The target is a Post-SET domain-containing protein from an Actinomycetes bacterium.

Target sequence: MIERKTVGNQVVVDERSARLAANEAVFRAGNELIGKATRGLSDRTEFLCECGDPHCFRRVELSAEEYEAVRSHPARFLVVPGHEDLTAGEVVVEERGQWTVVEKRGGEREIVERSNPRAS

Starting minibinder: MKKKLTKEEVEEKAEEYLEIYEKQMITIRDIFEKLLEKAIGKGKSKKKIELILDALDEFMEILAPKVKQWIEELKELQ

Structure prediction before any mutation:
């Protein structure tokens, strides 16, 4: 049955958190497209840092399979090491030297799960 | 009703948004140019080249709502 996940405004997210989540979702969707484009072409390619900083234009080199592992969880994101924002309610779940995987645990988690291209 | 900003502050926000957009476009272009160069250098089919270009086009469509939201935000700051 379709549940009422929200009664009134259950997710209390300030403007900054909402903007960060929206930015992260855009680059996540863009990285999905990069993954499609590179299939059968290259073992490794540049993916965008998915941190929420609108001024971040950093890139991370990894394989499509490695990026797929990040996408296997709806709230996990790929960032350049040191670009994690622990004060925004995310935690580090993997460190690979050249990239870090974070998981959203704060108010923006519902937003990024809702906008997930692979949402079920 | 709406937040108020001085004319100078609105201009500063507009300049910030334009800079972000410009750098995003440069970054995306560079990534896809490298993908295209690689596909061409490996002799990939016209169909593969079109797939890469379609992915770029789709990426641009993902960015369009950000620009629209950005414009609306500036309108509300007046």
């Amino acid at each position: 049955m379709i549940e009422r996940k929200t009664v009134g405004n259950q997710v209390v997210v300030d403007e900054r958190s909402a903007r960060l989540a929206a930015n992260e979702a855009v680059f996540r969707a863009g990285n999905e497209l990069i993954g499609k484009a590179t299939r059968g072409l290259s073992d490794r390619t540049e993916f965008l840092c998915e941190c929420g900083d609108p001024h971040c234009f950093r890139r991370v080199e990894l394989s499509a399979e490695e990026y797929e592992a990040v996408r296997s969880h709806p709230a996990r994101f790929l960032v350049v090491p040191g670009h994690e924002d622990l004060t925004a309610g995310e935690v580090v779940v993997e460190e690979r030297g050249q990239w870090t995987v974070v998981e959203k645990r704060g108010g923006e988690r519902e937003i990024v799960e809702r906008s997930n291209p692979r949402a079920s | 009703m709406k937040k108020k900003l001085t004319k100078e502050e609105v201009e500063e926000k507009a300049e910030e948004y334009l800079e972000i957009y410009e750098k995003q476009m440069i970054t995306i272009r560079d990534i896809f140019e490298k993908l295209l160069e690689k596909a061409i250098g490996k002799g990939k089919s016209k169909k593969k080249i079109e797939l890469i270009l379609d992915a770029l086009d789709e990426f641009m469509e993902i960015l369009a709502p950000k620009v629209k939201q950005w414009i609306e935000e500036l309108k509300e700051l007046q």

All structures and binding effects described here were predicted by computation, and none was measured in a laboratory.

## Candidate 1: K66N

In the binder's second helix, K66 hydrogen-bonded to target N23 and lay against V26. Predicted binding improved with asparagine, and this candidate became the running best. N66 kept only the V26 contact, but binder Y17 and W70 both engaged target R19. The shorter side chain may have let these neighbours settle closer.

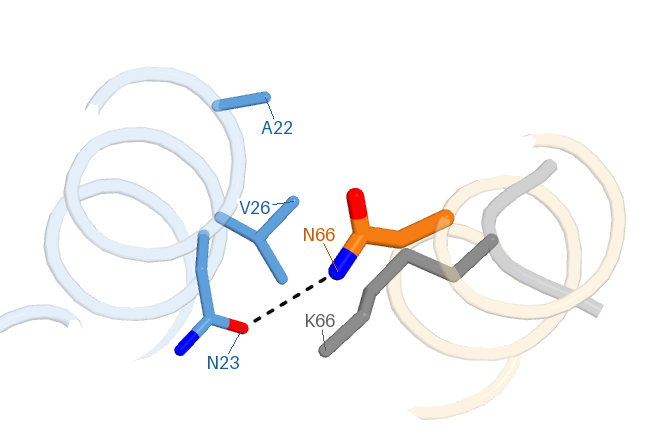
K66N beside target A22, N23 and V26, with the old side chain gray, the new one orange and target residues blue. Throughout, dashed lines are the polar contacts of just the one model drawn; a bond that most other predictions lack is treated as absent in the text.

## Candidate 2: K38R+F59Y

Binder K38 touched target L41 and hydrogen-bonded to S42, while F59 covered target G30, L33 and L48. The pair was predicted to be very harmful. Both replacements kept those contacts, and R38 added a hydrogen bond to the target's R44 backbone. Placing a tyrosine hydroxyl in a nonpolar patch may have been costly, though neither mutation was isolated.

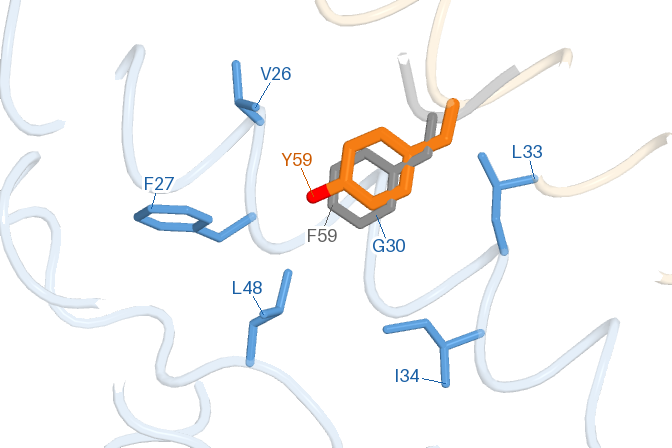
F59Y among target G30, L33, I34 and L48.

## Candidate 3: N66D

Binder N66 rested against target V26. Exchanging its amide for a carboxylate reduced predicted binding. D66 only grazed V26, and binder Y17 lost its hydrogen bond to target R19. A neutral group probably suited this spot better than either charge tried.

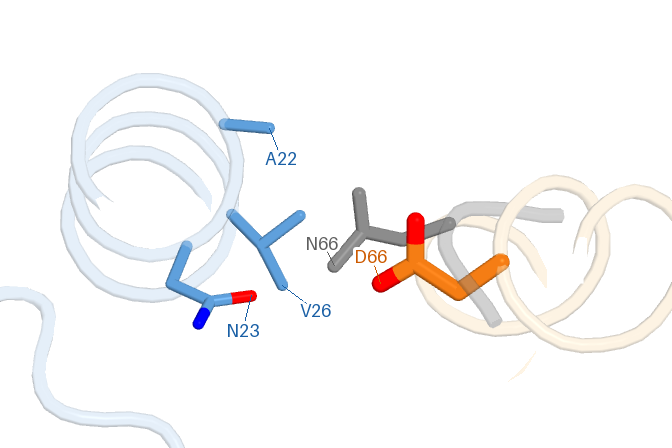
N66D near target A22, N23 and V26.

## Candidate 4: K38N+L63T

Binder K38 reached target L41 and S42, whereas L63 just brushed target V26 and F27. This candidate was expected to be a weaker binder. N38 kept L41 but lost the S42 hydrogen bond, plausibly for lack of reach. T63 remained peripheral, although it may have shared in the loss.

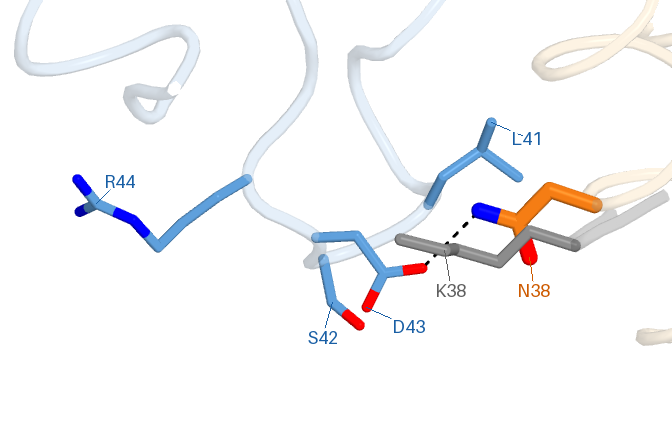
K38N beside target L41, S42, D43 and R44.

## Candidate 5: L35F+K48Y

Binder L35 contacted target T38 and L41, and K48 hydrogen-bonded to the target backbone at A37 and R39. Predicted binding was essentially unchanged, and the pair was not kept. F35 met target I34, T38 and T45, while Y48 touched L41 and retained only the R39 bond. Gains and losses may have cancelled.

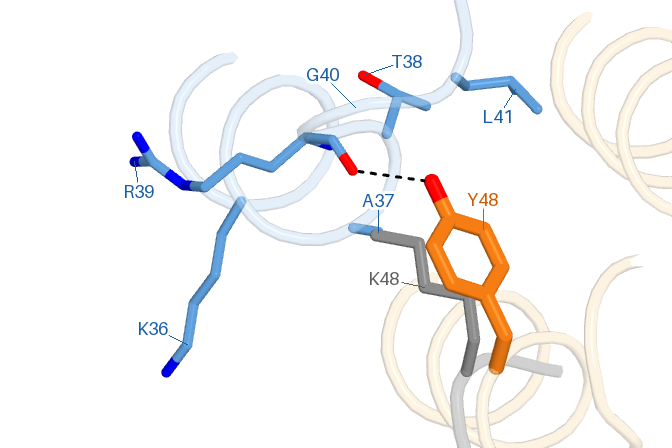
K48Y near target A37, R39 and L41.

## Candidate 6: I28R

In the binder's first helix, I28 made only marginal contact with target L48. Arginine sharply reduced predicted binding. It skimmed target V26, F27 and L48 without finding a polar partner. The likely cost was a charge stranded in hydrophobic surroundings, which can matter even where contacts are light.

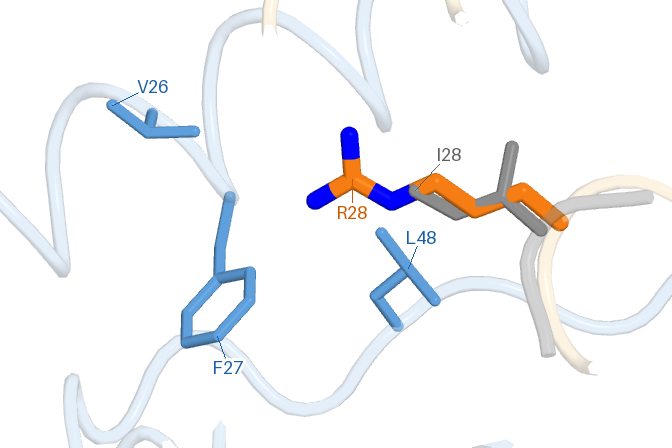
I28R facing target V26, F27 and L48.

## Candidate 7: A55N

The binder's small A55 sat against target L33. Asparagine was predicted to be harmful. It kept that contact, while the distant binder W70 lost touch with target R19. The local contacts offered no clear explanation.

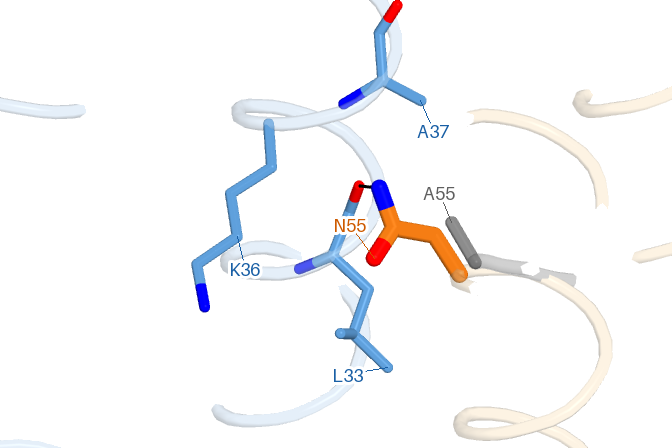
A55N beside target L33, K36 and A37.

## Candidate 8: Q24M+F59N+L63V

Binder Q24 met target F27 and F57, F59 covered the target's G30, L33 and L48 patch, and L63 lay at the edge of target V26 and F27. A much weaker binder was expected from this combination. M24 added target V26 and V63 stayed marginal, but N59 held only L33. Losing the large hydrophobic ring was a plausible cause, though not separable from the other mutations.

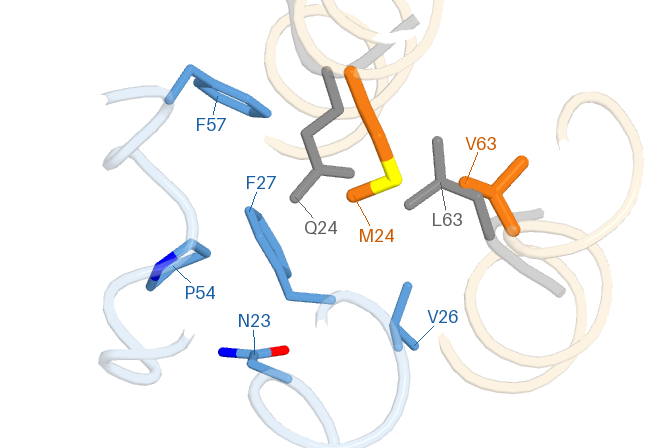
Q24M and L63V near target V26, F27 and F57.

## Candidate 9: L35F+F59M

Binder L35 lay against target T38 and L41, and F59 spanned target G30, L33 and L48. Predicted binding fell steeply. F35 added target I34, A37 and T45, while M59 traded L48 for I34. Because L35F had appeared in a harmless pair earlier, the flexible methionine was the likelier problem.

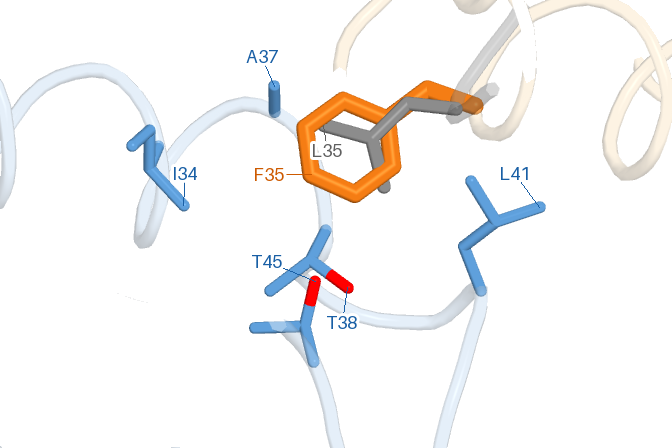
L35F among target I34, A37, T38, L41 and T45.

## Candidate 10: K2P

K2, in the binder's N-terminal loop, had no persistent contact with the target. Proline was predicted to be harmless but was not carried forward. It made no lasting contact either, which probably explained the lack of effect.

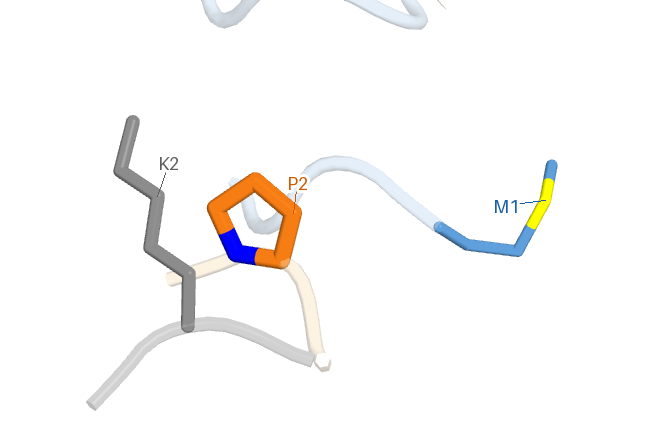
K2P near target M1, with the old binder overlaid on the new pose.

## Candidate 11: A55V+F59Y+L63M

Binder A55 and F59 shared target L33, with F59 also reaching G30 and L48. Binder L63 grazed target V26 and F27. Together the mutations greatly reduced predicted binding. V55 added target K36 and A37, Y59 exchanged L48 for I34, and M63 had no stable contact. Extra packing at position 55 apparently could not offset the other changes.

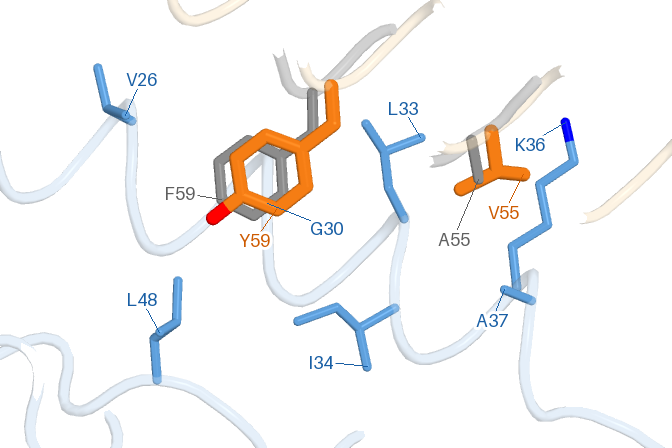
F59Y and A55V near target G30, L33, I34, K36, A37 and L48.

## Candidate 12: E16K

In the running best, binder E16 touched target H55 only lightly. Reversing the charge was predicted to be harmful. K16 made no sustained contact, so the glutamate may have supplied a loose electrostatic attraction that lysine could not.

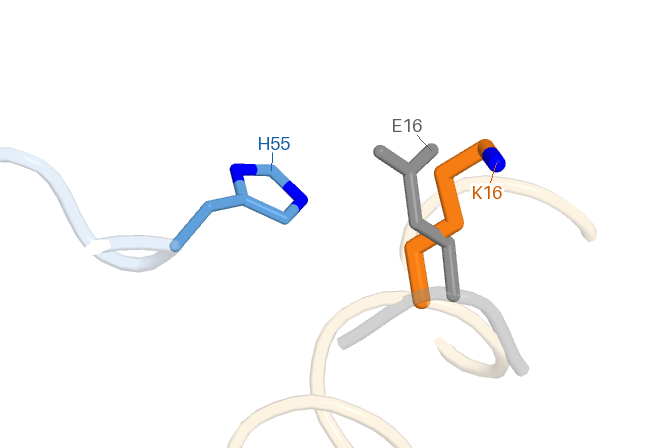
E16K near target H55.

## Candidate 13: E58D+F59Y

Binder E58 leaned on target L33, next to F59 on target G30, L33 and L48. This candidate was expected to bind far more weakly. D58 kept its contact, but Y59 lost L48, and binder Q24, N66 and W70 also lost contacts. Every combination containing F59Y had fared badly, suggesting that the added hydroxyl fitted poorly.

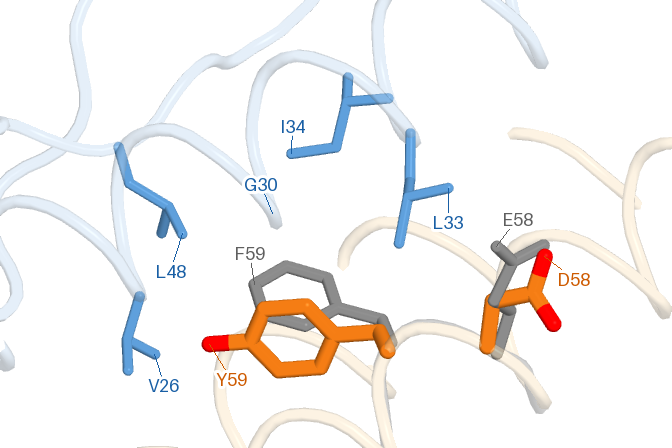
F59Y and E58D beside target G30, L33 and L48.

## Candidate 14: I20L+K38R+F59L

Binder I20 contacted target P54 and H55, K38 held target L41 and S42, and F59 covered target G30, L33 and L48. The combination was predicted to be strongly harmful. L20 shifted to target H55 and F57, R38 swapped its contacts for a bond to the target's R44 backbone, and L59 met target G30 and I34. With all three sites rearranged, no single cause could be assigned.

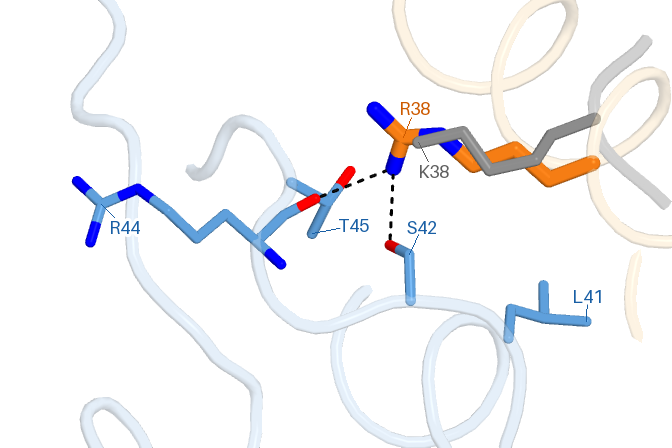
K38R beside target L41, S42, R44 and T45.

## Candidate 15: F59I

Binder F59 bridged the target helix at G30 and L33 and the strand at L48. Isoleucine alone reduced predicted binding. I59 retained only G30. Glycine has no side chain and leaves a hollow on a helix surface, which the flat phenyl ring probably filled better than a shorter, branched group.

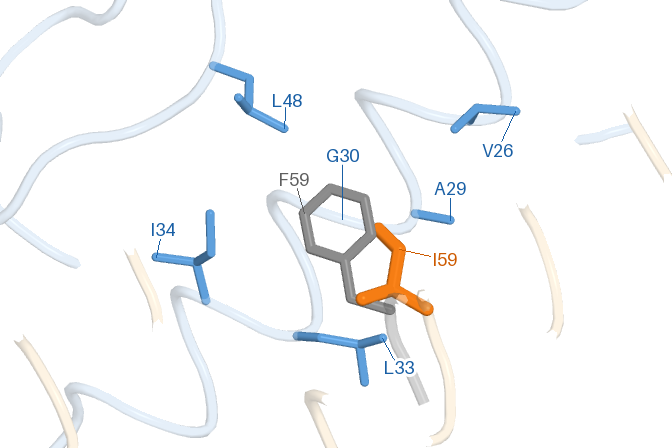
F59I facing target G30, L33, I34 and L48.

## Candidate 16: I20V+L35Y+A55N

The running best still carried only K66N. Its I20 touched target P54 and H55, L35 touched target T38 and L41, and A55 touched target L33. Predicted binding improved, and all three mutations were carried forward.

The old contacts survived, N55 added target A37, and Y35 reached target T45 and hydrogen-bonded to the E46 backbone. Like-charge encounters also disappeared between binder D30 and target E46, and between binder K34 and target R59. Tyrosine may have helped by combining ring packing with a satisfied hydroxyl, but it was never tested alone. A55N, predicted to be harmful by itself, was either outweighed or better suited to this setting.

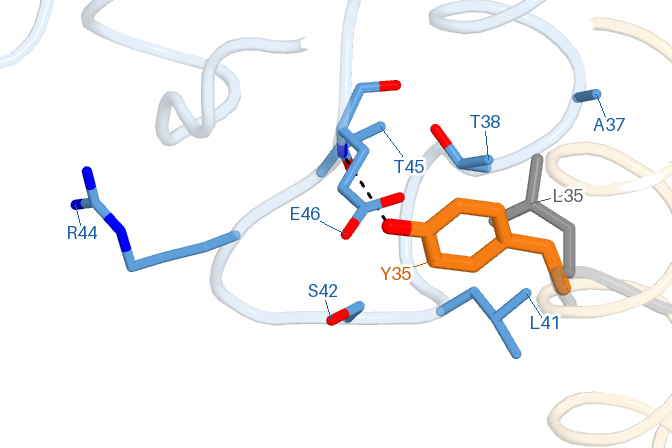
L35Y among target T38, L41, T45 and E46.

## Candidate 17: Y17R+T27N

In the new running best, binder Y17 only brushed target R19, and T27 lay loosely near target L48, F57 and R59. This candidate was expected to be a stronger binder, and both mutations were kept.

R17 had no lasting contact, but N27 hydrogen-bonded to target R59 and the F57 backbone. Binder Q24 gained a bond to the target's C56 backbone and N66 gained one to target R19, although W70 lost its bond to target N23. The longer amide at position 27 probably reached partners that threonine could not, though Y17R may have contributed indirectly.

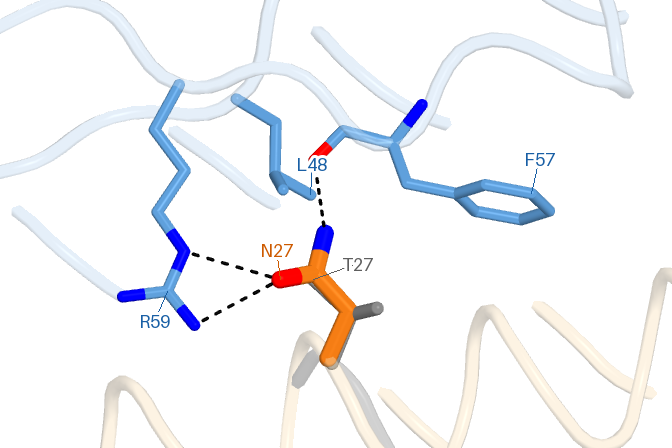
T27N beside target L48, F57 and R59.

## The overall best

Candidate 17 was the overall best, carrying Y17R+I20V+T27N+L35Y+A55N+K66N. Its predicted binding was greatly improved over the start, and its interface was modelled with confidence.

Final sequence: MKKKLTKEEVEEKAEERLEVYEKQMINIRDIFEKYLEKAIGKGKSKKKIELILDNLDEFMEILAPNVKQWIEELKELQ

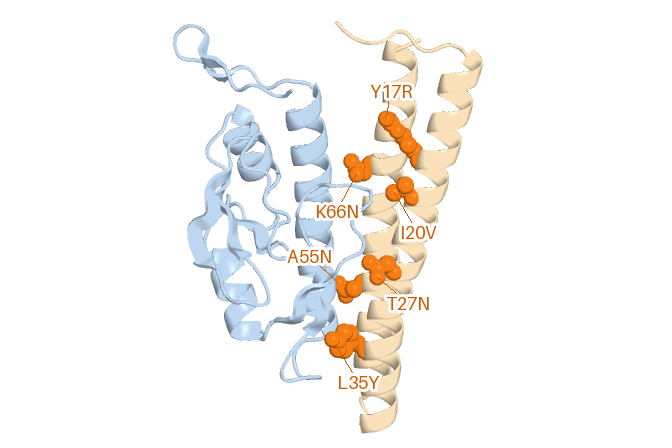
The final complex, with the target pale blue, the binder pale orange and the mutated side chains as orange spheres.

## What this target wants

The predictions favored a hydrophobic centre, with binder I28, I31, F32 and F59 covering target G30, L33, I34 and L48. Phenylalanine was preferred at position 59, where every candidate that replaced it had reduced predicted binding.

Around that centre, they favored side chains able to reach hydrogen-bond partners: binder Y35 to the target's E46 backbone, N27 to target F57 and R59, K38 to target S42, and a neutral N66, which finally bonded to target R19 and N23. Of these, only position 66 was tested in isolation. Salt bridges from binder K34 to target E46 and from binder E73 to target R19 appeared in both the starting and final models, but were never probed.

The predictions disfavored arginine at binder position 28, aspartate at 66 and lysine at 16. More generally, they argued against placing polar groups on the hydrophobic centre, and against counting on extra contacts elsewhere to make up for disturbing it.